User: The target is a DUF4149 domain-containing protein from Actinomycetota.

Target sequence: MSPWLQAGLAGAVAATAWGLAEPLDQRLFRFPYSDIAILGMFVTRGPHWRAYGWAMHIANGAVAGVVFWALFEWVGTNAFWFAIGFAMVEHLVTYPLTLLTDRLHPARGAPELPPMSRSGRAFAQATFRHLLFGIVLGLLVSI

Starting minibinder sequence: SKEDEEELASITAKDDIVSKALKADIIDFIGAAAQVLKNNFDPGDVKKFNDAIALLLALELELSDLKQESLALEAKMAAQ

Backbone model:
């Protein structure tokens, strides 16, 4: 199997694990923030937002896996730890976008989209999700 | 009311059971995905992976429904 295809599939699986873990981290950190909702509710506020959110999230995970592999081939280091580092850097770079979500998202204030940018709970949830993504990505590309 | 409090306790207990099942089954799902990739999409591994996804998505939806039920009940109780 092509390592590029493997990385894309690994990213898709890691994104799936992320989305399945959202209800768990919401309960653990007692905060209703959902990345699936951020993505899906950009498209629609109707009943299909979950389907759009899941599809977009899995596609984003696959793209992230391919981008990860391109960077890994360039740097040439341990794939497992590099995947975790990749996910953590992505987290820190993209987390400030919660300011944009809080101010501009068409569904901001929905139960799934509480104010996030100043919430330590939201940051902890995003950290957990990116750590999970990086671990799963790293495991599956290292096979 | 006492009935509402008992219903909320029931929803919370079911939520805990389903949450624990989801946690354990996510780990199994990751293992199933690893087997599909390792064994180059062996049909038996693919079937197990697909079955694991179907179960996990059903559990995720149940947790979403339980959350909505608890929020609705809490709102009802707060209005009384």
């Amino acid at each position: 199997m092509s390592p590029w295809l493997q990385a894309g599939l690994a990213g898709a699986v890691a994104a799936t694990a992320w989305g399945l873990a959202e209800p768990l981290d919401q309960r653990l950190f007692r905060f209703p923030y959902s990345d699936i909702a951020i993505l899906g509710m950009f498209v629609t506020r109707g009943p299909h937002w979950r389907a759009y959110g899941w599809a977009m999230h899995i596609a984003n995970g696959a793209v992230a896996g391919v981008v990860f592999w391109a960077l890994f081939e360039w740097v040439g280091t341990n794939a497992f730890w590099f995947a975790i580092g990749f996910a953590m850097v992505e987290h820190l770079v993209t987390y400030p976008l919660t300011l944009l979500t809080d101010r501009l998202h068409p569904a901001r204030g929905a139960p799934e989209l509480p104010p996030m940018s100043r919430s330590g709970r939201a940051f902890a949830q995003a950290t957990f999700r990116h750590l999970l993504f990086g671990i799963v990505l790293g495991l599956l590309v290292s096979i | 009311s006492k009935e509402d409090e008992e219903e909320l306790a029931s929803i919370t207990a079911k939520d805990d059971i389903v949450s624990k099942a989801l946690k354990a089954d996510i780990i199994d799902f990751i293992g199933a995905a690893a087997q599909v990739l390792k064994n180059n999409f062996d049909p038996g591994d693919v079937k197990k992976f697909n079955d694991a996804i179907a179960l996990l998505l059903a559990l995720e939806l149940e947790l979403s429904d339980l959350k909505q039920e608890s929020l609705a009940l809490e709102a009802k109780m707060a209005a009384q």

Every structure and binding outcome here comes from prediction, and none from measurement.

In the first round, what does the binder substitution D15E do?

Advisor: D15, in the binder's helix 1, rests against target R27 and forms a salt bridge with it. D15E is computed to be strongly unfavorable, so the starting design remains the parent sequence. The variant has no reliable predicted binding position. Since glutamate keeps the charge, its extra length may be what fits poorly.

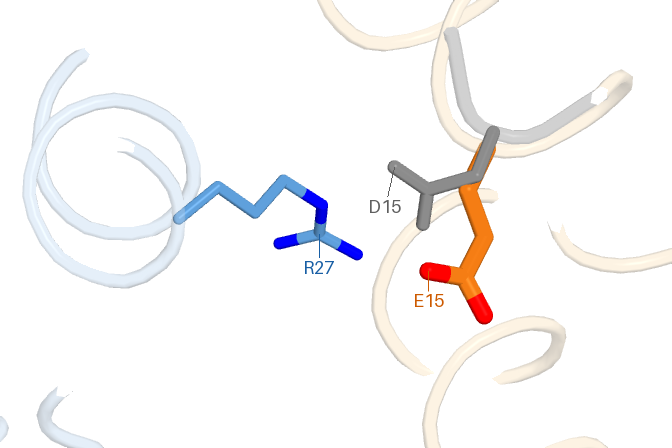
D15E overlaid on the parent's pose near target R27, with the old side chain gray, the new one orange and target residues blue. Dashes in these pictures mark polar contacts in a single prediction; only those that persist from model to model count as bonds in the text.

User: What about D15M at the same position?

Advisor: This replaces the same aspartate that pairs with target R27, and it too is computed to be strongly unfavorable. Methionine touches R27 but cannot form the salt bridge, while binder L63 and S64 lose hydrogen bonds to target R27 and R50, respectively. Together, the two rounds suggest a need for a side chain both short and acidic.

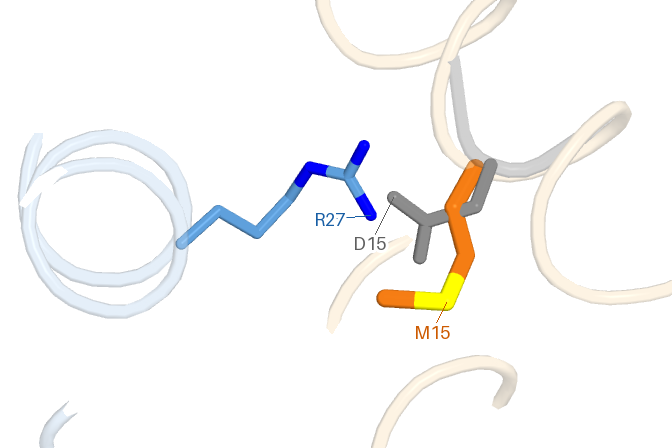
D15M beside target R27.

User: How does L37Y fare?

Advisor: In helix 1, L37 contacts target M1, L9, L140 and I143. Tyrosine here is computed to be highly unfavorable, and the parent sequence stays. The binder can no longer be placed with confidence, perhaps because a large ring with a polar hydroxyl is hard to fit into this nonpolar patch.

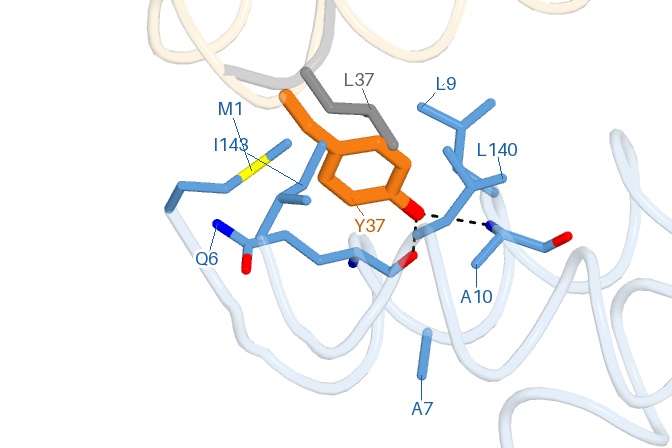
L37Y among target residues including M1, L9, L140 and I143.

User: What happens with L56G?

Advisor: L56, in helix 2, leans on target L20. The substitution is computed to be strongly favorable, and this variant becomes the parent sequence. Glycine hardly reaches L20, but binder L22 now meets it, I30 reaches target A17, and L61 reaches target R50. Binder L37 and F41 lose contact with target L9. Removing the leucine may let the surrounding helices settle better against the target, outweighing glycine's usual cost in a helix.

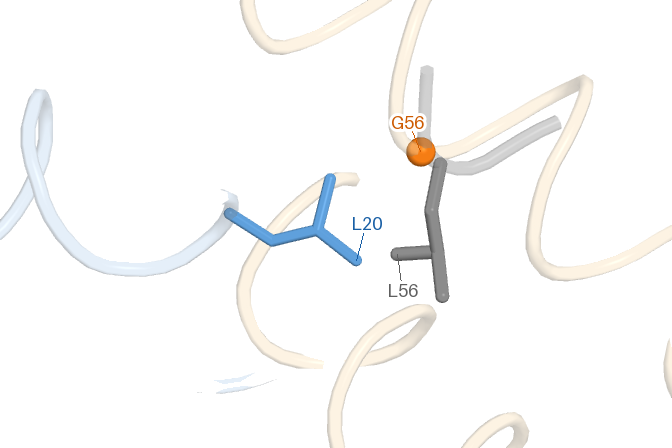
L56G beside target L20.

User: With L56G in place, what does I30S do?

Advisor: I30 in helix 1 lies against target A17 and V136. Serine is computed to be unfavorable by a wide margin, so I30 stays. No dependable pose emerges. A small polar side chain probably cannot cover this hydrophobic surface as isoleucine does.

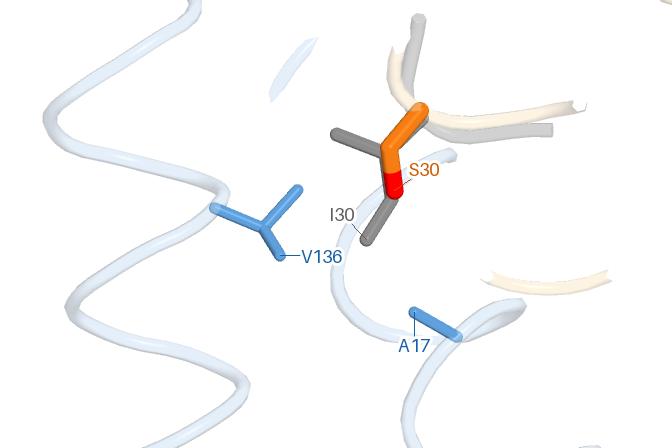
I30S overlaid on the parent's pose, with target A17 and V136.

User: And K67V?

Advisor: K67 in helix 2 only grazes target R27. K67V is computed to be favorable and joins L56G in the parent sequence. Valine sits against target Q26 and R27. That arginine also gains a salt bridge with binder D16 and contact with S19, though it comes near the like charge of binder K23. Binder D15 keeps its salt bridge but loses its packing there, and I30 and L37 slip away from target A17 and I143, respectively. Trading a positive charge for a compact nonpolar group plausibly makes R27 easier to accommodate.

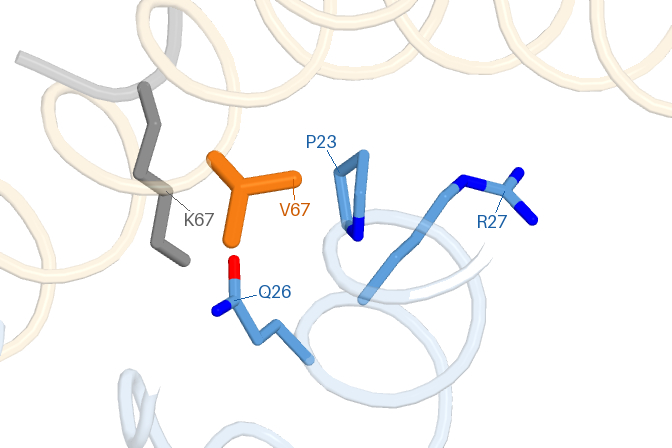
K67V with target P23, Q26 and R27.

User: What does L37V do on this parent sequence?

Advisor: Binder L37 now touches target M1 and L140. The change is computed to be neutral and is not carried forward. Valine contacts target M1, Q6 and I143, and binder D15 regains its packing against target R27. Set beside the tyrosine result, this suggests the site accepts a smaller aliphatic residue more readily than a bulky aromatic one.

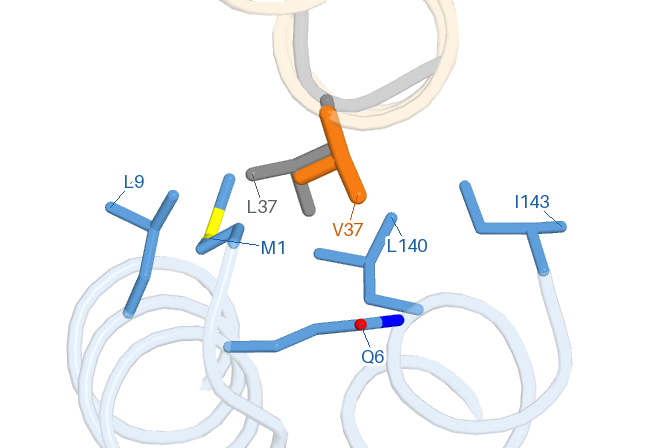
L37V with target M1, Q6, L9, L140 and I143.

User: How about A34M?

Advisor: A34, in helix 1, is just within reach of target L140 and I143. Methionine is computed to make little difference, so alanine stays. The longer side chain does lie against both residues, but extra hydrophobic contact here apparently adds little.

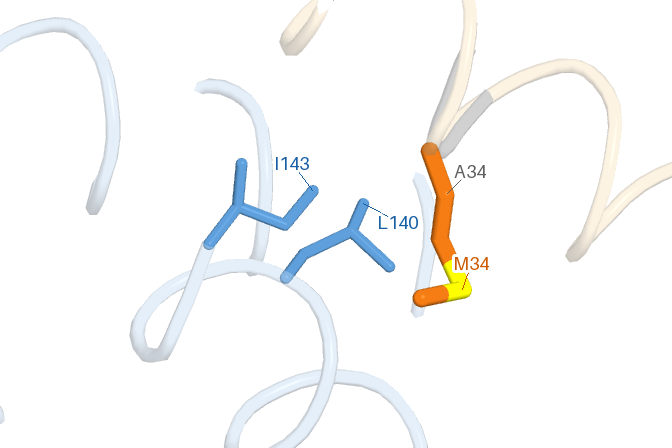
A34M with target L140 and I143.

User: What is the effect of S64I?

Advisor: S64 in helix 2 brushes target P23, Q26 and R50. The computed effect is neutral, leaving the parent sequence unchanged. Isoleucine rests on P23, and binder L37 and L57 pick up target I143 and L20, respectively, while binder E60 loses target W54. These gains and losses may cancel.

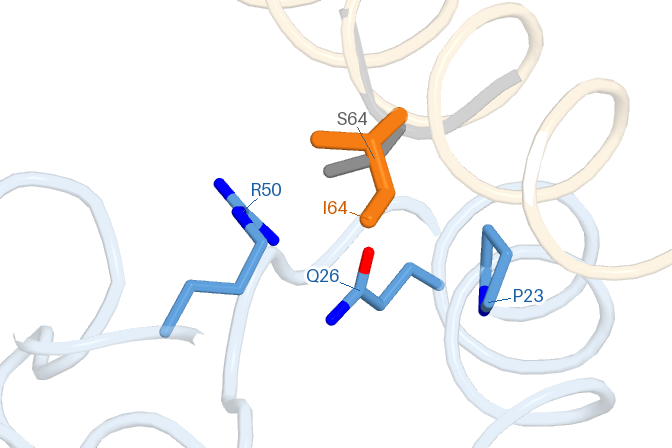
S64I with target P23, Q26 and R50.

User: What about E74V?

Advisor: E74, far along helix 2, forms a salt bridge with target R30. Replacing it is computed to be strongly unfavorable, so the glutamate is retained. The predicted complex becomes too uncertain to read contacts from. Valine cannot pair with arginine, which suggests that this charge pair helps hold the end of the helix in place.

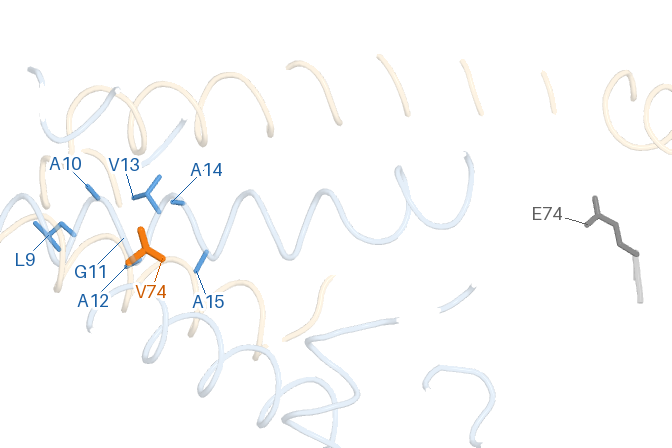
E74V overlaid on the parent's pose, with target residues L9 through A15.

User: Back at position 64, what does S64E do?

Advisor: The serine has only glancing contact with target P23, Q26 and R50. Like isoleucine, glutamate is computed to be neutral and is not kept. It makes a salt bridge with R50, but binder E60 again loses target W54. Since E60 already pairs with R50 in the parent sequence, a second acid may be redundant.

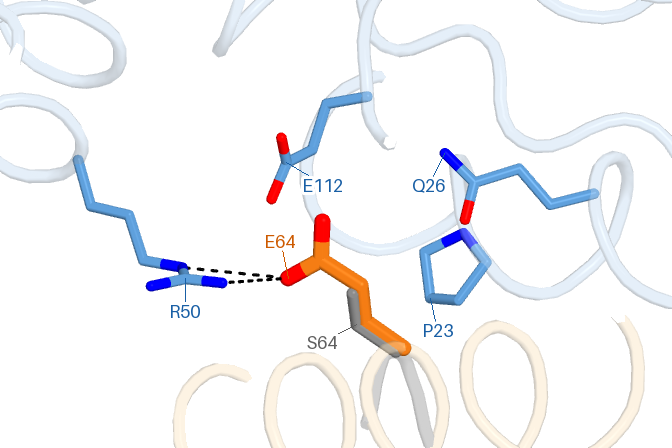
S64E with target P23, Q26, R50 and E112.

User: How does F29L compare with the parent sequence?

Advisor: F29 in helix 1 covers target V13, T16 and A17. The two designs are computed to be about equal, and F29 stays. Leucine only skims target V13, T16 and L20, while binder A33 gains contact with target L140. A small adjustment nearby may make up for the missing ring.

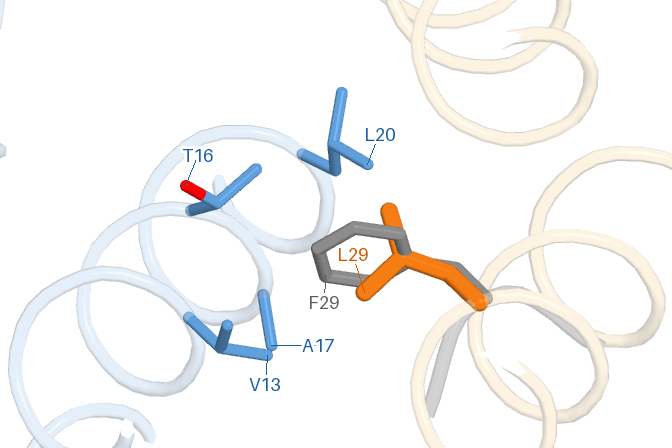
F29L with target V13, T16, A17 and L20.

User: And Q68E?

Advisor: Q68 in helix 2 lightly touches the target loop residues P32, P111 and E112. This round is computed to be neutral, so glutamine remains. The new acid sits near the negative charge of E112, and binder L37 regains target I143. Any repulsion is probably softened by water at this edge of the interface.

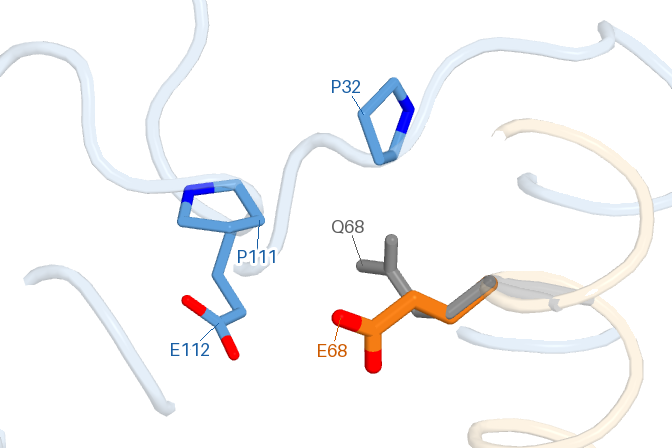
Q68E with target P32, P111 and E112.

User: What happens with E60H?

Advisor: E60 in helix 2 lies against target L20, P23 and W54 and forms a salt bridge with target R50. Histidine is computed to be neither favorable nor unfavorable, and the parent sequence stands. It loses the salt bridge but keeps the packing, and binder L57 gains target L20. Covering this surface may matter more than supplying a charge.

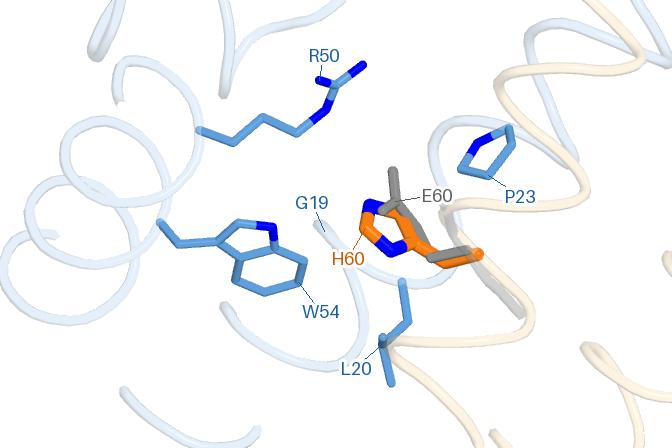
E60H with target G19, L20, P23, R50 and W54.

User: What does S19Y change?

Advisor: S19 in helix 1 touches target R27. Predicted binding is essentially unchanged with tyrosine, so serine stays. The ring reaches target L24 as well as R27, and binder K23 no longer sits close to that arginine. Among other shifts, binder I26 gains L24 while binder L63 loses it, so the larger residue seems mainly to redistribute contacts.

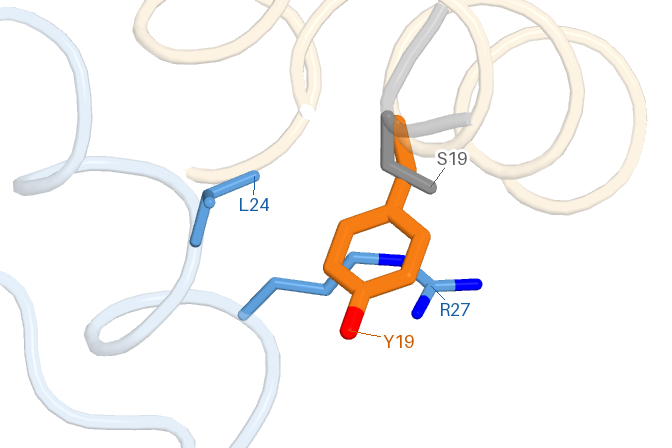
S19Y with target L24 and R27.

User: How does A33F fare?

Advisor: A33 in helix 1 sits against target V13. Phenylalanine is computed to be markedly unfavorable and is not adopted. The binder shifts, with F33 meeting target G85 instead, and binder F29 and L37 lose target A17 and L140, respectively. The original arrangement probably has no room for a ring here.

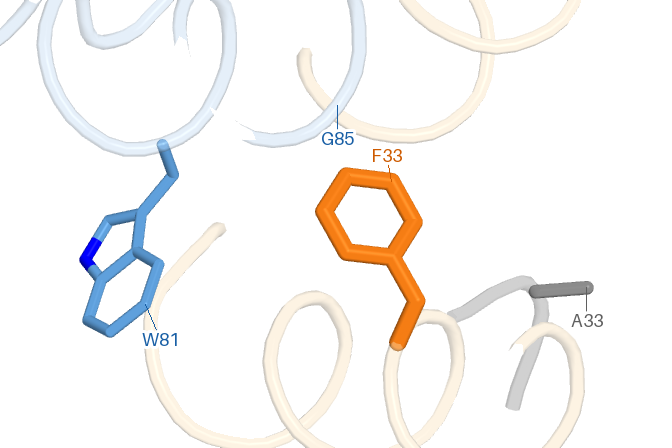
A33F with the parent binder overlaid on the new pose, near target W81 and G85.

User: What about L63E?

Advisor: L63 in helix 2 contacts target P23 and L24. The substitution is computed to be neutral, and leucine is kept. Glutamate holds on to P23 but not L24. Meanwhile, binder D15 packs against target R27, S19 forms a hydrogen bond to it, and I30 regains target A17, which may offset the loss.

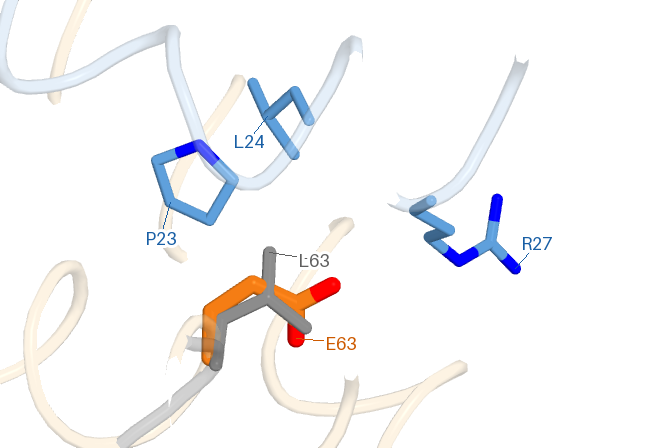
L63E with target P23, L24 and R27.

User: Returning to position 60, what does E60W do?

Advisor: The glutamate pairs with target R50 and touches target L20, P23 and W54. Tryptophan is computed to be on a par with it, so E60 stays. The ring contacts all of these and donates a hydrogen bond to the backbone of target G19. Those richer contacts do not explain the flat result, though as with histidine, any side chain that spans the patch may suffice.

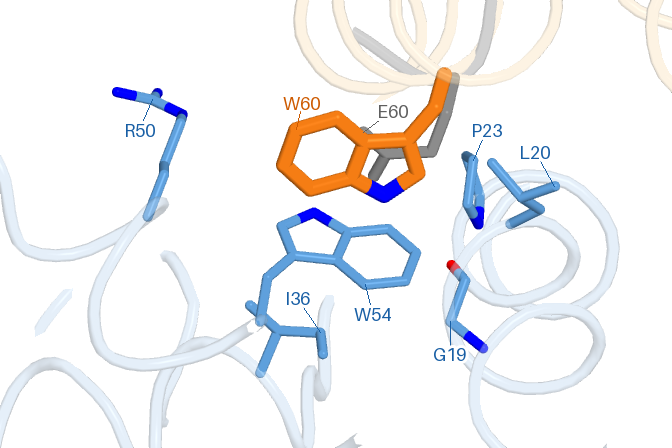
E60W with target G19, L20, P23, I36, R50 and W54.

User: And F41S?

Advisor: F41, in the loop between the binder's helices, touches target M1 and L9 in the current parent sequence. Serine is computed to be neutral and is not carried forward. It makes no lasting target contact, and binder F49 loses target V13 while L37 regains target I143. The loop's contact therefore appears dispensable.

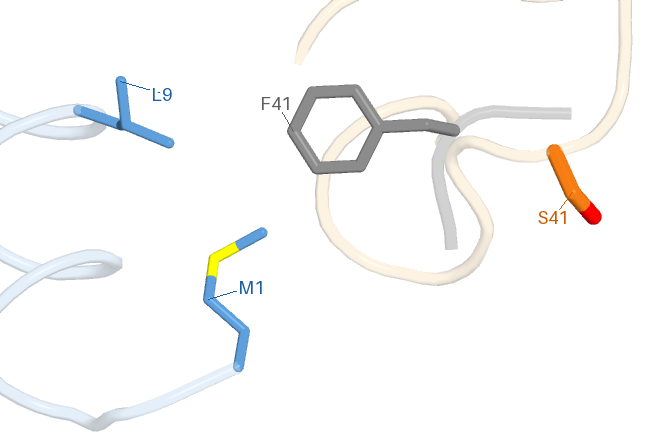
F41S with target M1 and L9.

User: Which design comes out best, and what does this target want from a binder?

Advisor: The best design carries L56G and K67V. It is computed to be far more favorable than the start, and its interface is predicted with confidence.

Final sequence: SKEDEEELASITAKDDIVSKALKADIIDFIGAAAQVLKNNFDPGDVKKFNDAIALGLALELELSDLVQESLALEAKMAAQ

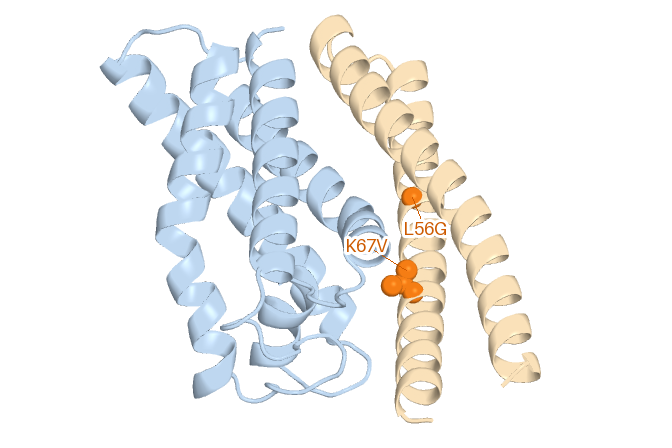
The final complex, with the target pale blue, the binder pale orange and the substituted positions G56 and V67 as orange spheres.

The predictions favor a hydrophobic binder face along the target helix that bears V13, A17, L20 and L24, together with acids placed opposite the target's arginines. Binder L22, I26, F29, I30, A33 and L37 form much of that face. Within it, the predictions favor a nonpolar residue such as isoleucine at 30, a small one at 33, and leucine or valine at 37. Among the charged positions, they favor aspartate at 15 for target R27 and glutamate at 74 for target R30. On helix 2, glycine is preferred to leucine at 56, near target L20, and valine to lysine at 67, beside target Q26 and R27.

The changes to avoid, by these predictions, are aromatic bulk at binder positions 33 and 37, a small polar residue at 30, a longer side chain at 15 even if acidic, and loss of the acid at 74. Positions 19, 29, 34, 41, 60, 63, 64 and 68 tolerate the substitutions tried without gaining from them, so an added contact alone does not ensure better predicted binding.